The starting design is a 91-residue helical minibinder that lies against loops and helices of the antirestriction protein ArdA from Listeria. All structures and outcomes here are computer predictions, not measurements.

Target sequence: MDYEVRLFITNVKNNKSGWFDFPIDSDEINFDLELSNGDEYTIGDYEAPFVISSTDSIDKINQIAEYYIEYSSAKLTQHMQELVNDGFFSDLLEAFERIDDILYVEPMSVSDLAYHVTEELGLFSGIPETVCDYFDFEKYGRDLISSGEYSVLSSGAWISIRY

Starting design: SLLSEMVRYATVVYVYFGLPNGSPGSDAFKQVAQADPKGLTSEEKLALIKENYDDMADFLRDKIAEFKGVDDGVVEFLEESLEKLKAVAAQ

In silico complex, binder last:
Amino acid sequence: MDYEVRLFITNVKNNKSGWFDFPIDSDEINFDLELSNGDEYTIGDYEAPFVISSTDSIDKINQIAEYYIEYSSAKLTQHMQELVNDGFFSDLLEAFERIDDILYVEPMSVSDLAYHVTEELGLFSGIPETVCDYFDFEKYGRDLISSGEYSVLSSGAWISIRY
Amino acid sequence: SLLSEMVRYATVVYVYFGLPNGSPGSDAFKQVAQADPKGLTSEEKLALIKENYDDMADFLRDKIAEFKGVDDGVVEFLEESLEKLKAVAAQ
């Protein structure tokens, strides 16, 4: 998946502005906008898979943009802002730094998730078929949610975070 | 191992019979079932099972009595669970 990170940046002193594609060498921005050390700039607009605030430094935005490139093939990557918004991580840098602790499961029903989990665990090995046939996967899936072991995303995908 | 098999069986017991809370037995099986995600050591899991043995065994005996003559496969599973519980608690 190709992620675009584009910022419209204005030098407050001279009102020079432009669109910049991230990641970028900050010297390129400084040269184009005639920014000197300590000059103020604003971010007037952006196109990015994540929220950018006025308190975000160019260096921080570069780091996040580099993470989106590094993990561009992972399906989890498109959901990172949602994970931050939902409170699983304090910011995107934390989320990406802990990406190996995040288990991602494709969109599926609560019952199908529960079935998937029982298969991964080998839960029914050696147990009589009649018990397995009447196992309430919906209830198990609901218990996985209520215990905090799994969380559903807006897309219907699932995550489990190892702490 | 016998301990890891007991924890797995406890998970099935909890989900199949114990999700409606309100008894010491169902609460005990829930606690044992959740020992793996919480990362408890083998020693901690064993202590948990020994502490809750009476409540767990009573729950299994009650369910065996409830399902006797109703579903032989469920009774077989519950009897096997009780035998594993006894063996683990004897360690």

Binder helix 1 supplies much of the interface, meeting a largely hydrophobic surface that includes target L123, I127, V131, Y134, F135 and Y140. Helix 4 covers target I127, P128 and V131, and binder D71, in the preceding loop, hydrogen-bonds to target T130. Each mutant is made from the running best, initially this design, and compared with it.

Problem: Binder E80, in helix 4, only grazes target G126. What does E80M do?

Solution: Predicted affinity increases, and E80M is carried forward. Methionine merely brushes target G126 and P128, so contacts explain little. Removing a negative charge near an acidic target may help.

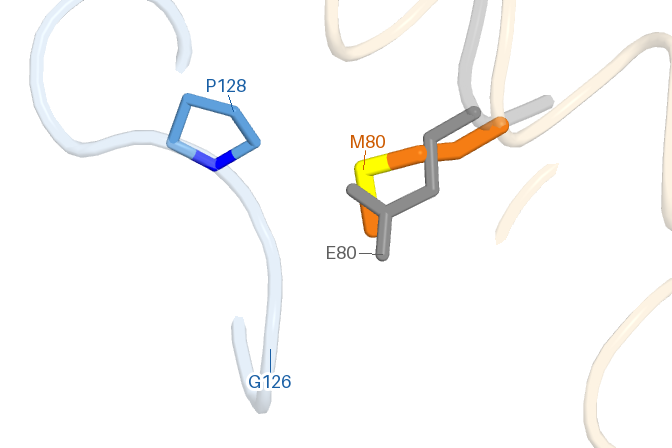
E80M beside target G126 and P128, with the old side chain gray, the new one orange and target residues blue. These views use one predicted model apiece and draw its polar contacts as dashes; the text follows the consensus of the predictions, so the two can differ.

Problem: In helix 1, binder T11 rests against target L123 and Y140. How does T11I fare?

Solution: The replacement is predicted to be tolerated, but brings no gain and is not kept. Isoleucine meets the same residues, suggesting that either β-branched side chain fits and the hydroxyl is dispensable.

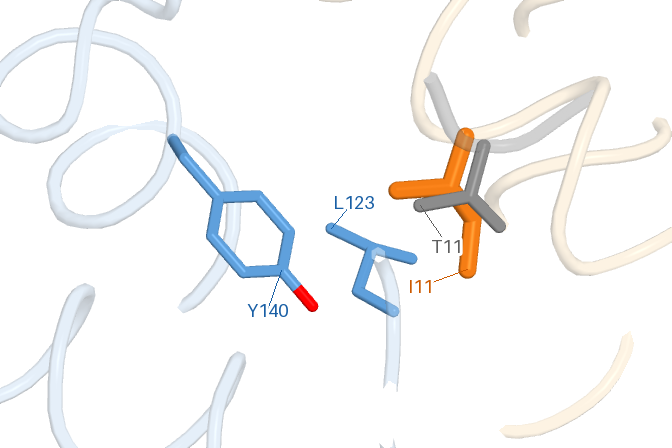
T11I with target L123 and Y140.

Problem: Binder E76, in helix 4, leans on target P128. What follows from E76V?

Solution: A large predicted loss follows. Valine makes no lasting target contact, and the bond from binder D71 to target T130 disappears, although binder R8 and L19 gain contacts. Valine is short and a poor helix former, so it may unsettle helix 4 and the preceding loop.

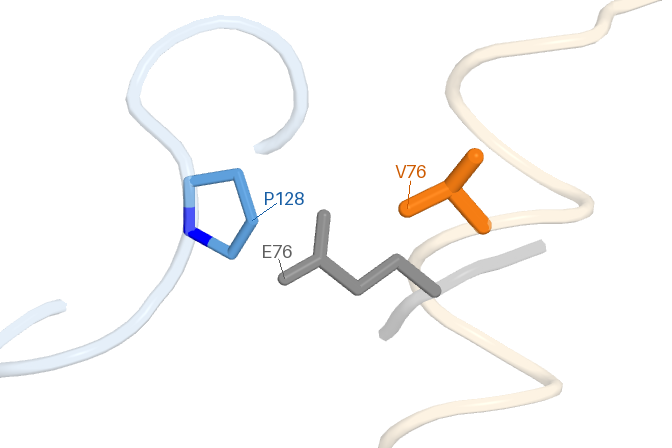
E76V next to target P128.

Problem: Binder G73, in helix 4, lies just within reach of target P128, T130 and V131. What is the effect of G73E?

Solution: It is predicted to weaken binding. Glutamate packs against target P128 and T130 and hydrogen-bonds to the side chain and backbone of T130, but binder D71 loses its own bond to that residue. The new carboxylate may displace a better-placed partner.

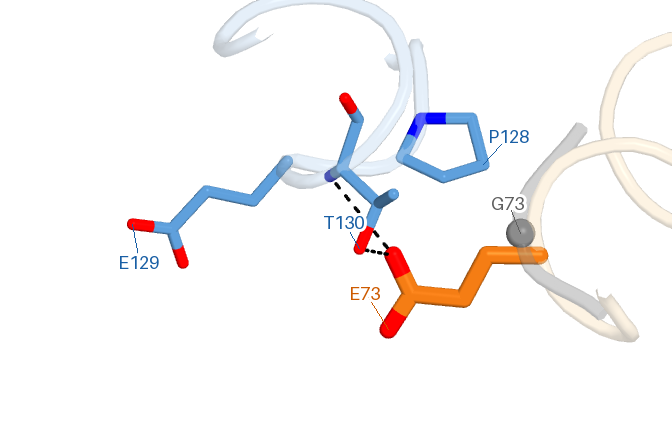
G73E with target P128, E129 and T130.

Problem: From helix 1, binder R8 lies against target L123 and S125 and hydrogen-bonds to their backbone. What happens with R8H?

Solution: Predicted affinity decreases sharply. The mutant cannot be placed reliably on the target, so its contacts are unknown. Histidine probably lacks the reach to reproduce arginine's bonds to this loop.

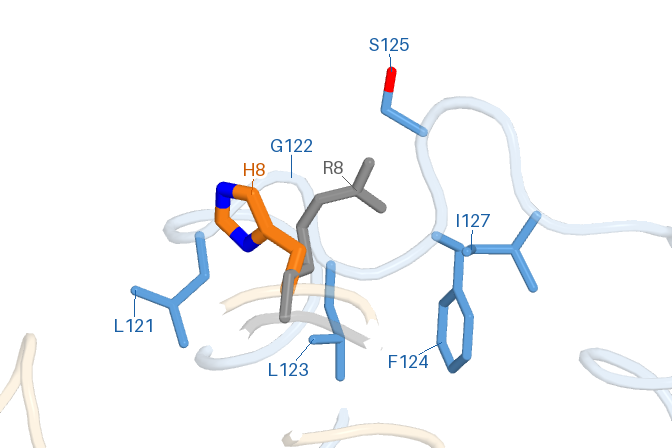
R8H by target L121 to S125 and I127.

Problem: Binder A35, in helix 2, skims target E149. Does A35N change anything?

Solution: Predicted binding is essentially unchanged, and alanine stays. Asparagine touches target E149 just as lightly, as might be expected at the rim of the interface.

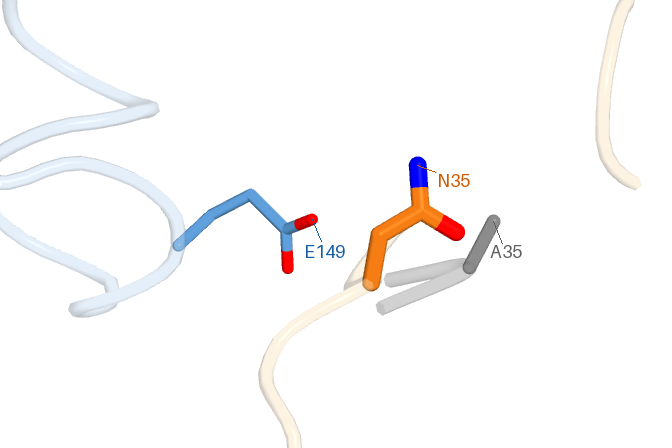
A35N near target E149.

Problem: Binder V15, in helix 1, sits against target F135 and Y140. How does V15Y compare?

Solution: It is predicted to strengthen binding, making E80M/V15Y the running best. Tyrosine retains those aromatic partners, adds packing with target K139 and D143, and hydrogen-bonds to D143, while its backbone bonds to that of target D136. A ring with a polar tip seems well matched to a hydrophobic patch edged with charges.

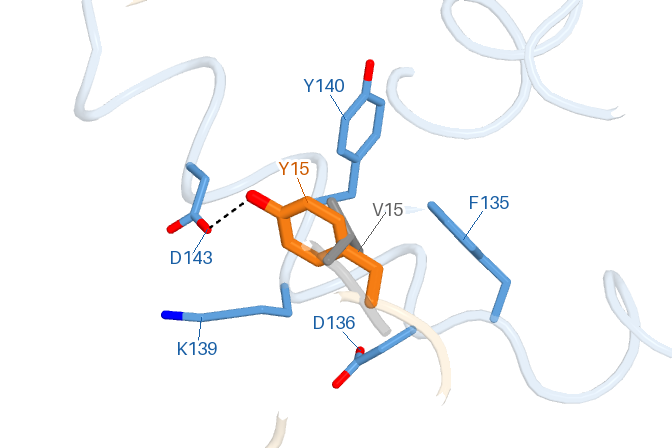
V15Y among target F135, D136, K139, Y140 and D143.

Problem: Binder R8 now hydrogen-bonds to the backbone of target G122, L123 and S125. What does R8W do?

Solution: This is predicted to be severely damaging. Tryptophan packs against target L123, F124, F135 and Y140 but makes none of the backbone bonds, and binder T11 and V12 lose touch with target L123 and I127, respectively. Added hydrophobic surface apparently cannot replace the polar anchor.

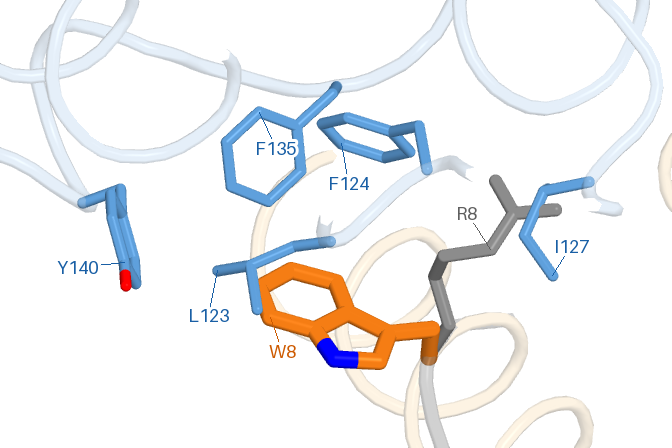
R8W with target L123, F124, I127, F135 and Y140, the old binder overlaid on the new pose.

Problem: Binder F77, in helix 4, nestles against target I127 and V131. What comes of F77Y?

Solution: The added hydroxyl is predicted to impair binding greatly. Tyrosine keeps target I127 but loses V131, while binder R8 parts from target S125 and binder Y9 from target I127. A polar group probably fits this nonpolar spot badly, shifting helix 1 as well.

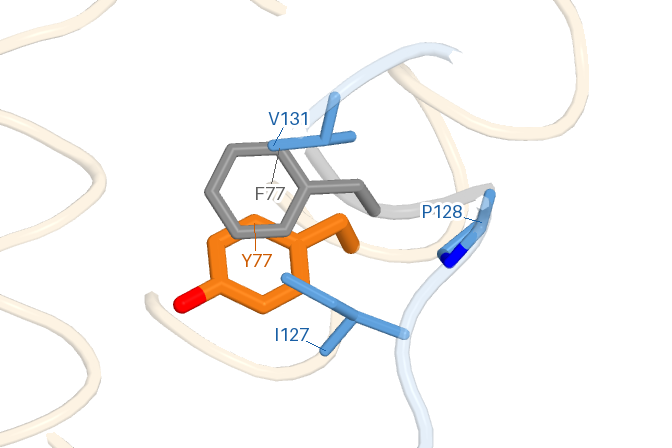
F77Y beside target I127, P128 and V131.

Problem: Binder G73 still has only glancing contact with target P128, T130 and V131. How does G73L fare?

Solution: Predicted affinity holds level, so glycine remains. Leucine settles against target P128 and T130 while binder E76 leaves P128, perhaps an even exchange. Binder D71 keeps its bond to target T130, which suggests that losing this bond contributes to the outcomes of G73E and E76V.

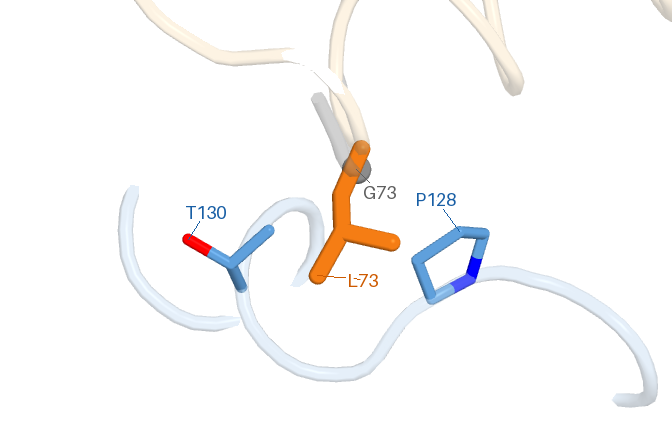
G73L with target P128 and T130.

Problem: In helix 1, binder V12 contacts target L123, F124 and I127. What is expected of V12I?

Solution: It is predicted to be neutral and is not adopted. Isoleucine has the same partners, so there appears to be room for another carbon but no reward for it.

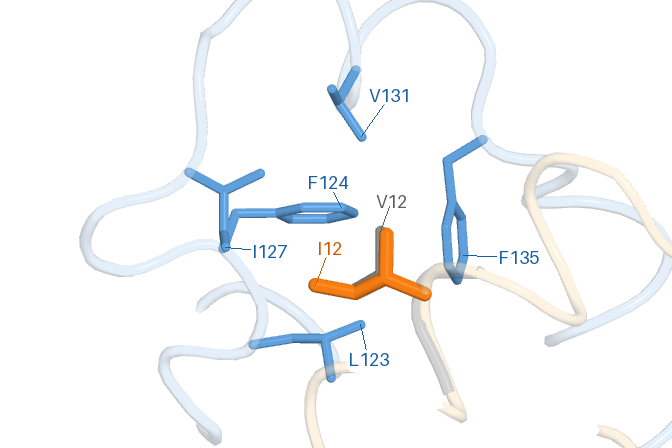
V12I among target L123, F124, I127, V131 and F135.

Problem: With binder V12 still against target L123, F124 and I127, what does V12W do?

Solution: The result is a steep predicted loss. Tryptophan reaches target C132 and F135 and hydrogen-bonds to the backbone of L123. However, binder R8 loses its bond there, binder T11 leaves target L123, and binder D71 no longer bonds to target T130. The bulky ring likely pushes its neighbors out of place.

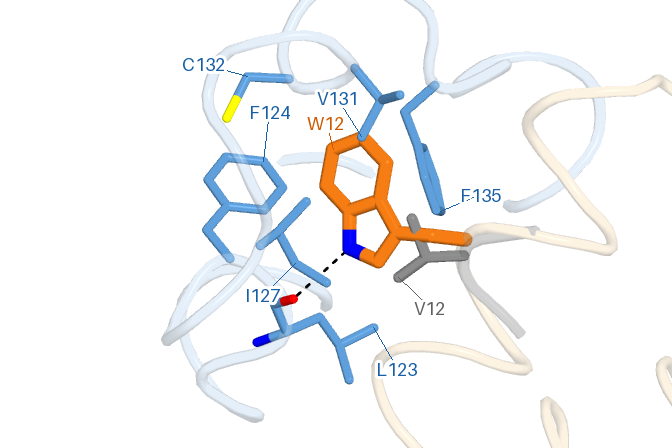
V12W with target L123, F124, I127, V131, C132 and F135.

Problem: Binder R8 packs along target L123 and S125 while bonding to their loop's backbone. How does R8I compare?

Solution: Predicted affinity decreases. Isoleucine retains only packing with target L123. Binder Y16 also loses target V131, and binder D71 its bond to target T130. A hydrocarbon side chain cannot donate hydrogen bonds, which is the likely cost.

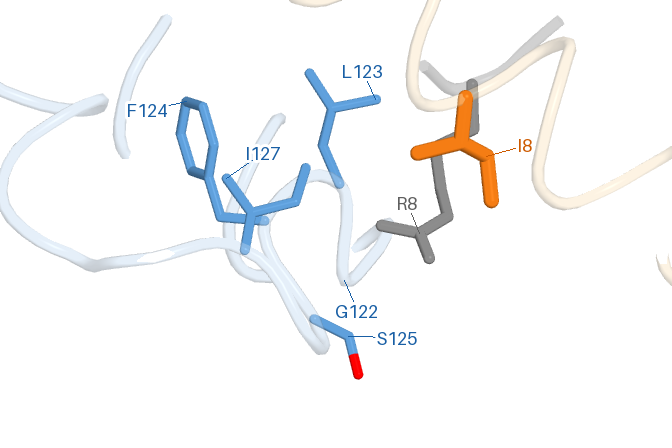
R8I by target G122 to S125 and I127.

Problem: R8N puts a short polar amide where binder R8 bonds to target G122, L123 and S125. What results?

Solution: The replacement is predicted to impair binding. Asparagine touches target L123 without bonding to the loop, and binder D71 releases target T130. Polarity without length seems insufficient.

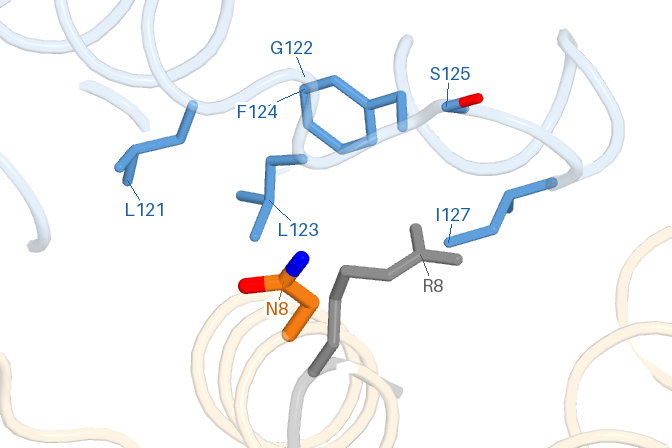
R8N near target L121 to S125 and I127.

Problem: R8F sets a phenyl ring where binder R8 holds the backbone of target G122, L123 and S125. What is the effect?

Solution: There is a predicted loss. Phenylalanine packs only against target L123, and the bond between binder D71 and target T130 is again absent. The ring presumably offers the loop backbone nothing in place of arginine's bonds.

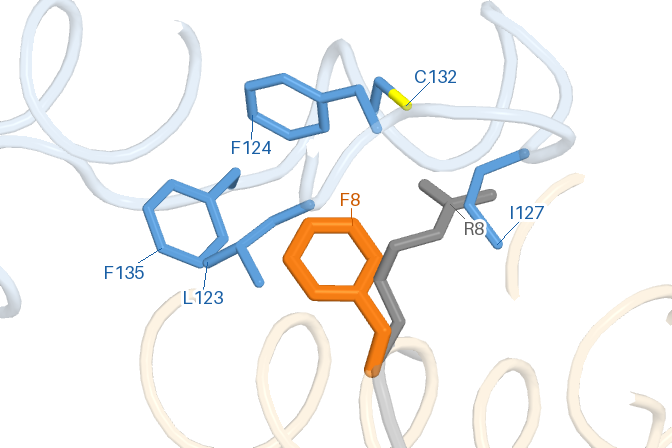
R8F with target L123, F124, I127, C132 and F135, the old binder overlaid on the new pose.

Problem: R8L exchanges binder R8, with its bonds to target G122, L123 and S125, for a good helix former. How does it fare?

Solution: Leucine is predicted to weaken binding. It rests on target L123, and contacts elsewhere are unchanged, making this the clearest sign that arginine's own hold on the loop matters.

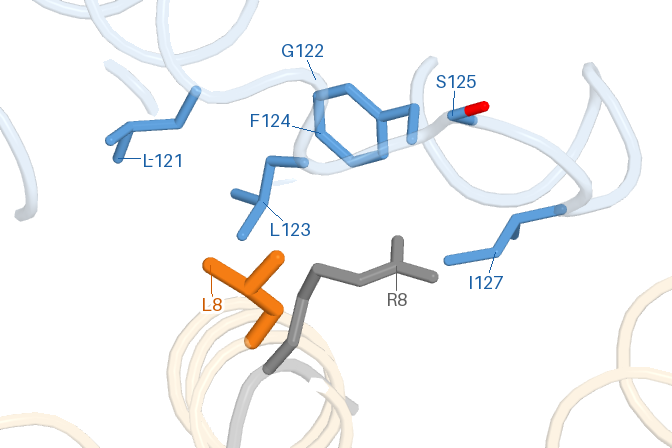
R8L beside target L121 to S125 and I127.

Problem: Binder Y16, in helix 1, lies against target V131 and Y134. What does Y16A do?

Solution: It is predicted to be advantageous and joins the running best. Alanine still touches target Y134, while binder F17 now reaches target V131 and Y134, and binder F67 also meets Y134. Removing the large ring probably lets these other aromatic residues close in.

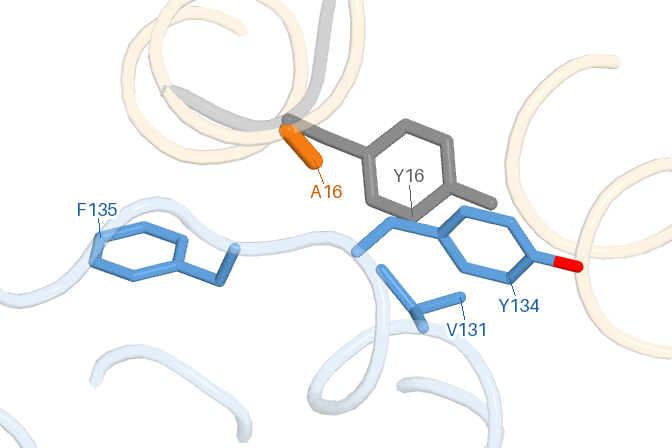
Y16A with target V131, Y134 and F135.

Problem: Binder L19, in the loop after helix 1, contacts target D136 and K139. What follows from L19D?

Solution: The change is predicted to be tolerated, without benefit, and leucine is retained. Aspartate finds no stable target contact, even with K139, but binder Y14 now packs against that lysine and may compensate.

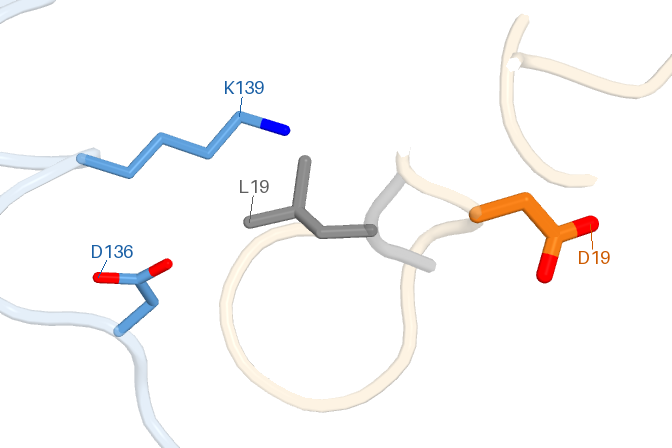
L19D near target D136 and K139.

The best design overall is E80M/V15Y/Y16A, a large predicted gain over the start, with a confidently modelled interface.

Final design: SLLSEMVRYATVVYYAFGLPNGSPGSDAFKQVAQADPKGLTSEEKLALIKENYDDMADFLRDKIAEFKGVDDGVVEFLEMSLEKLKAVAAQ

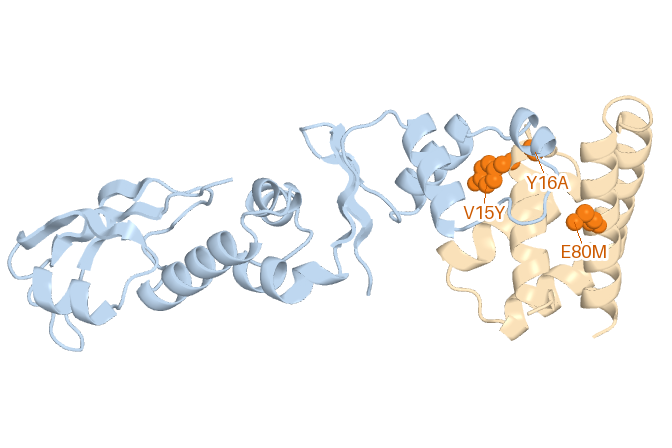
The final complex, with the target pale blue, the binder pale orange and side chains that differ from the start as orange spheres.

Against this target, the predictions favor a binder that hydrogen-bonds to the loop backbone at target G122, L123 and S125 and fits closely over the adjacent hydrophobic surface. Binder position 8 calls for arginine, which outperforms every aromatic, aliphatic or shorter polar replacement tried. Position 12 suits valine or isoleucine against target L123, F124 and I127, and position 77 suits phenylalanine against target I127 and V131. Tyrosine at binder position 15 spans target F135 and Y140 and bonds to D143, while alanine at 16 appears to give binder F17 and F67 access to target Y134. Methionine is preferred to glutamate at binder position 80, for uncertain reasons, and positions 11, 19 and 35 accept the replacements tried.

On the binder, the predictions disfavor tryptophan at 12, tyrosine at 77, valine at 76 and glutamate at 73. Each disturbs existing hydrogen bonds, from binder R8 to the target loop or from binder D71 to target T130, so any new contact is best weighed against what it displaces.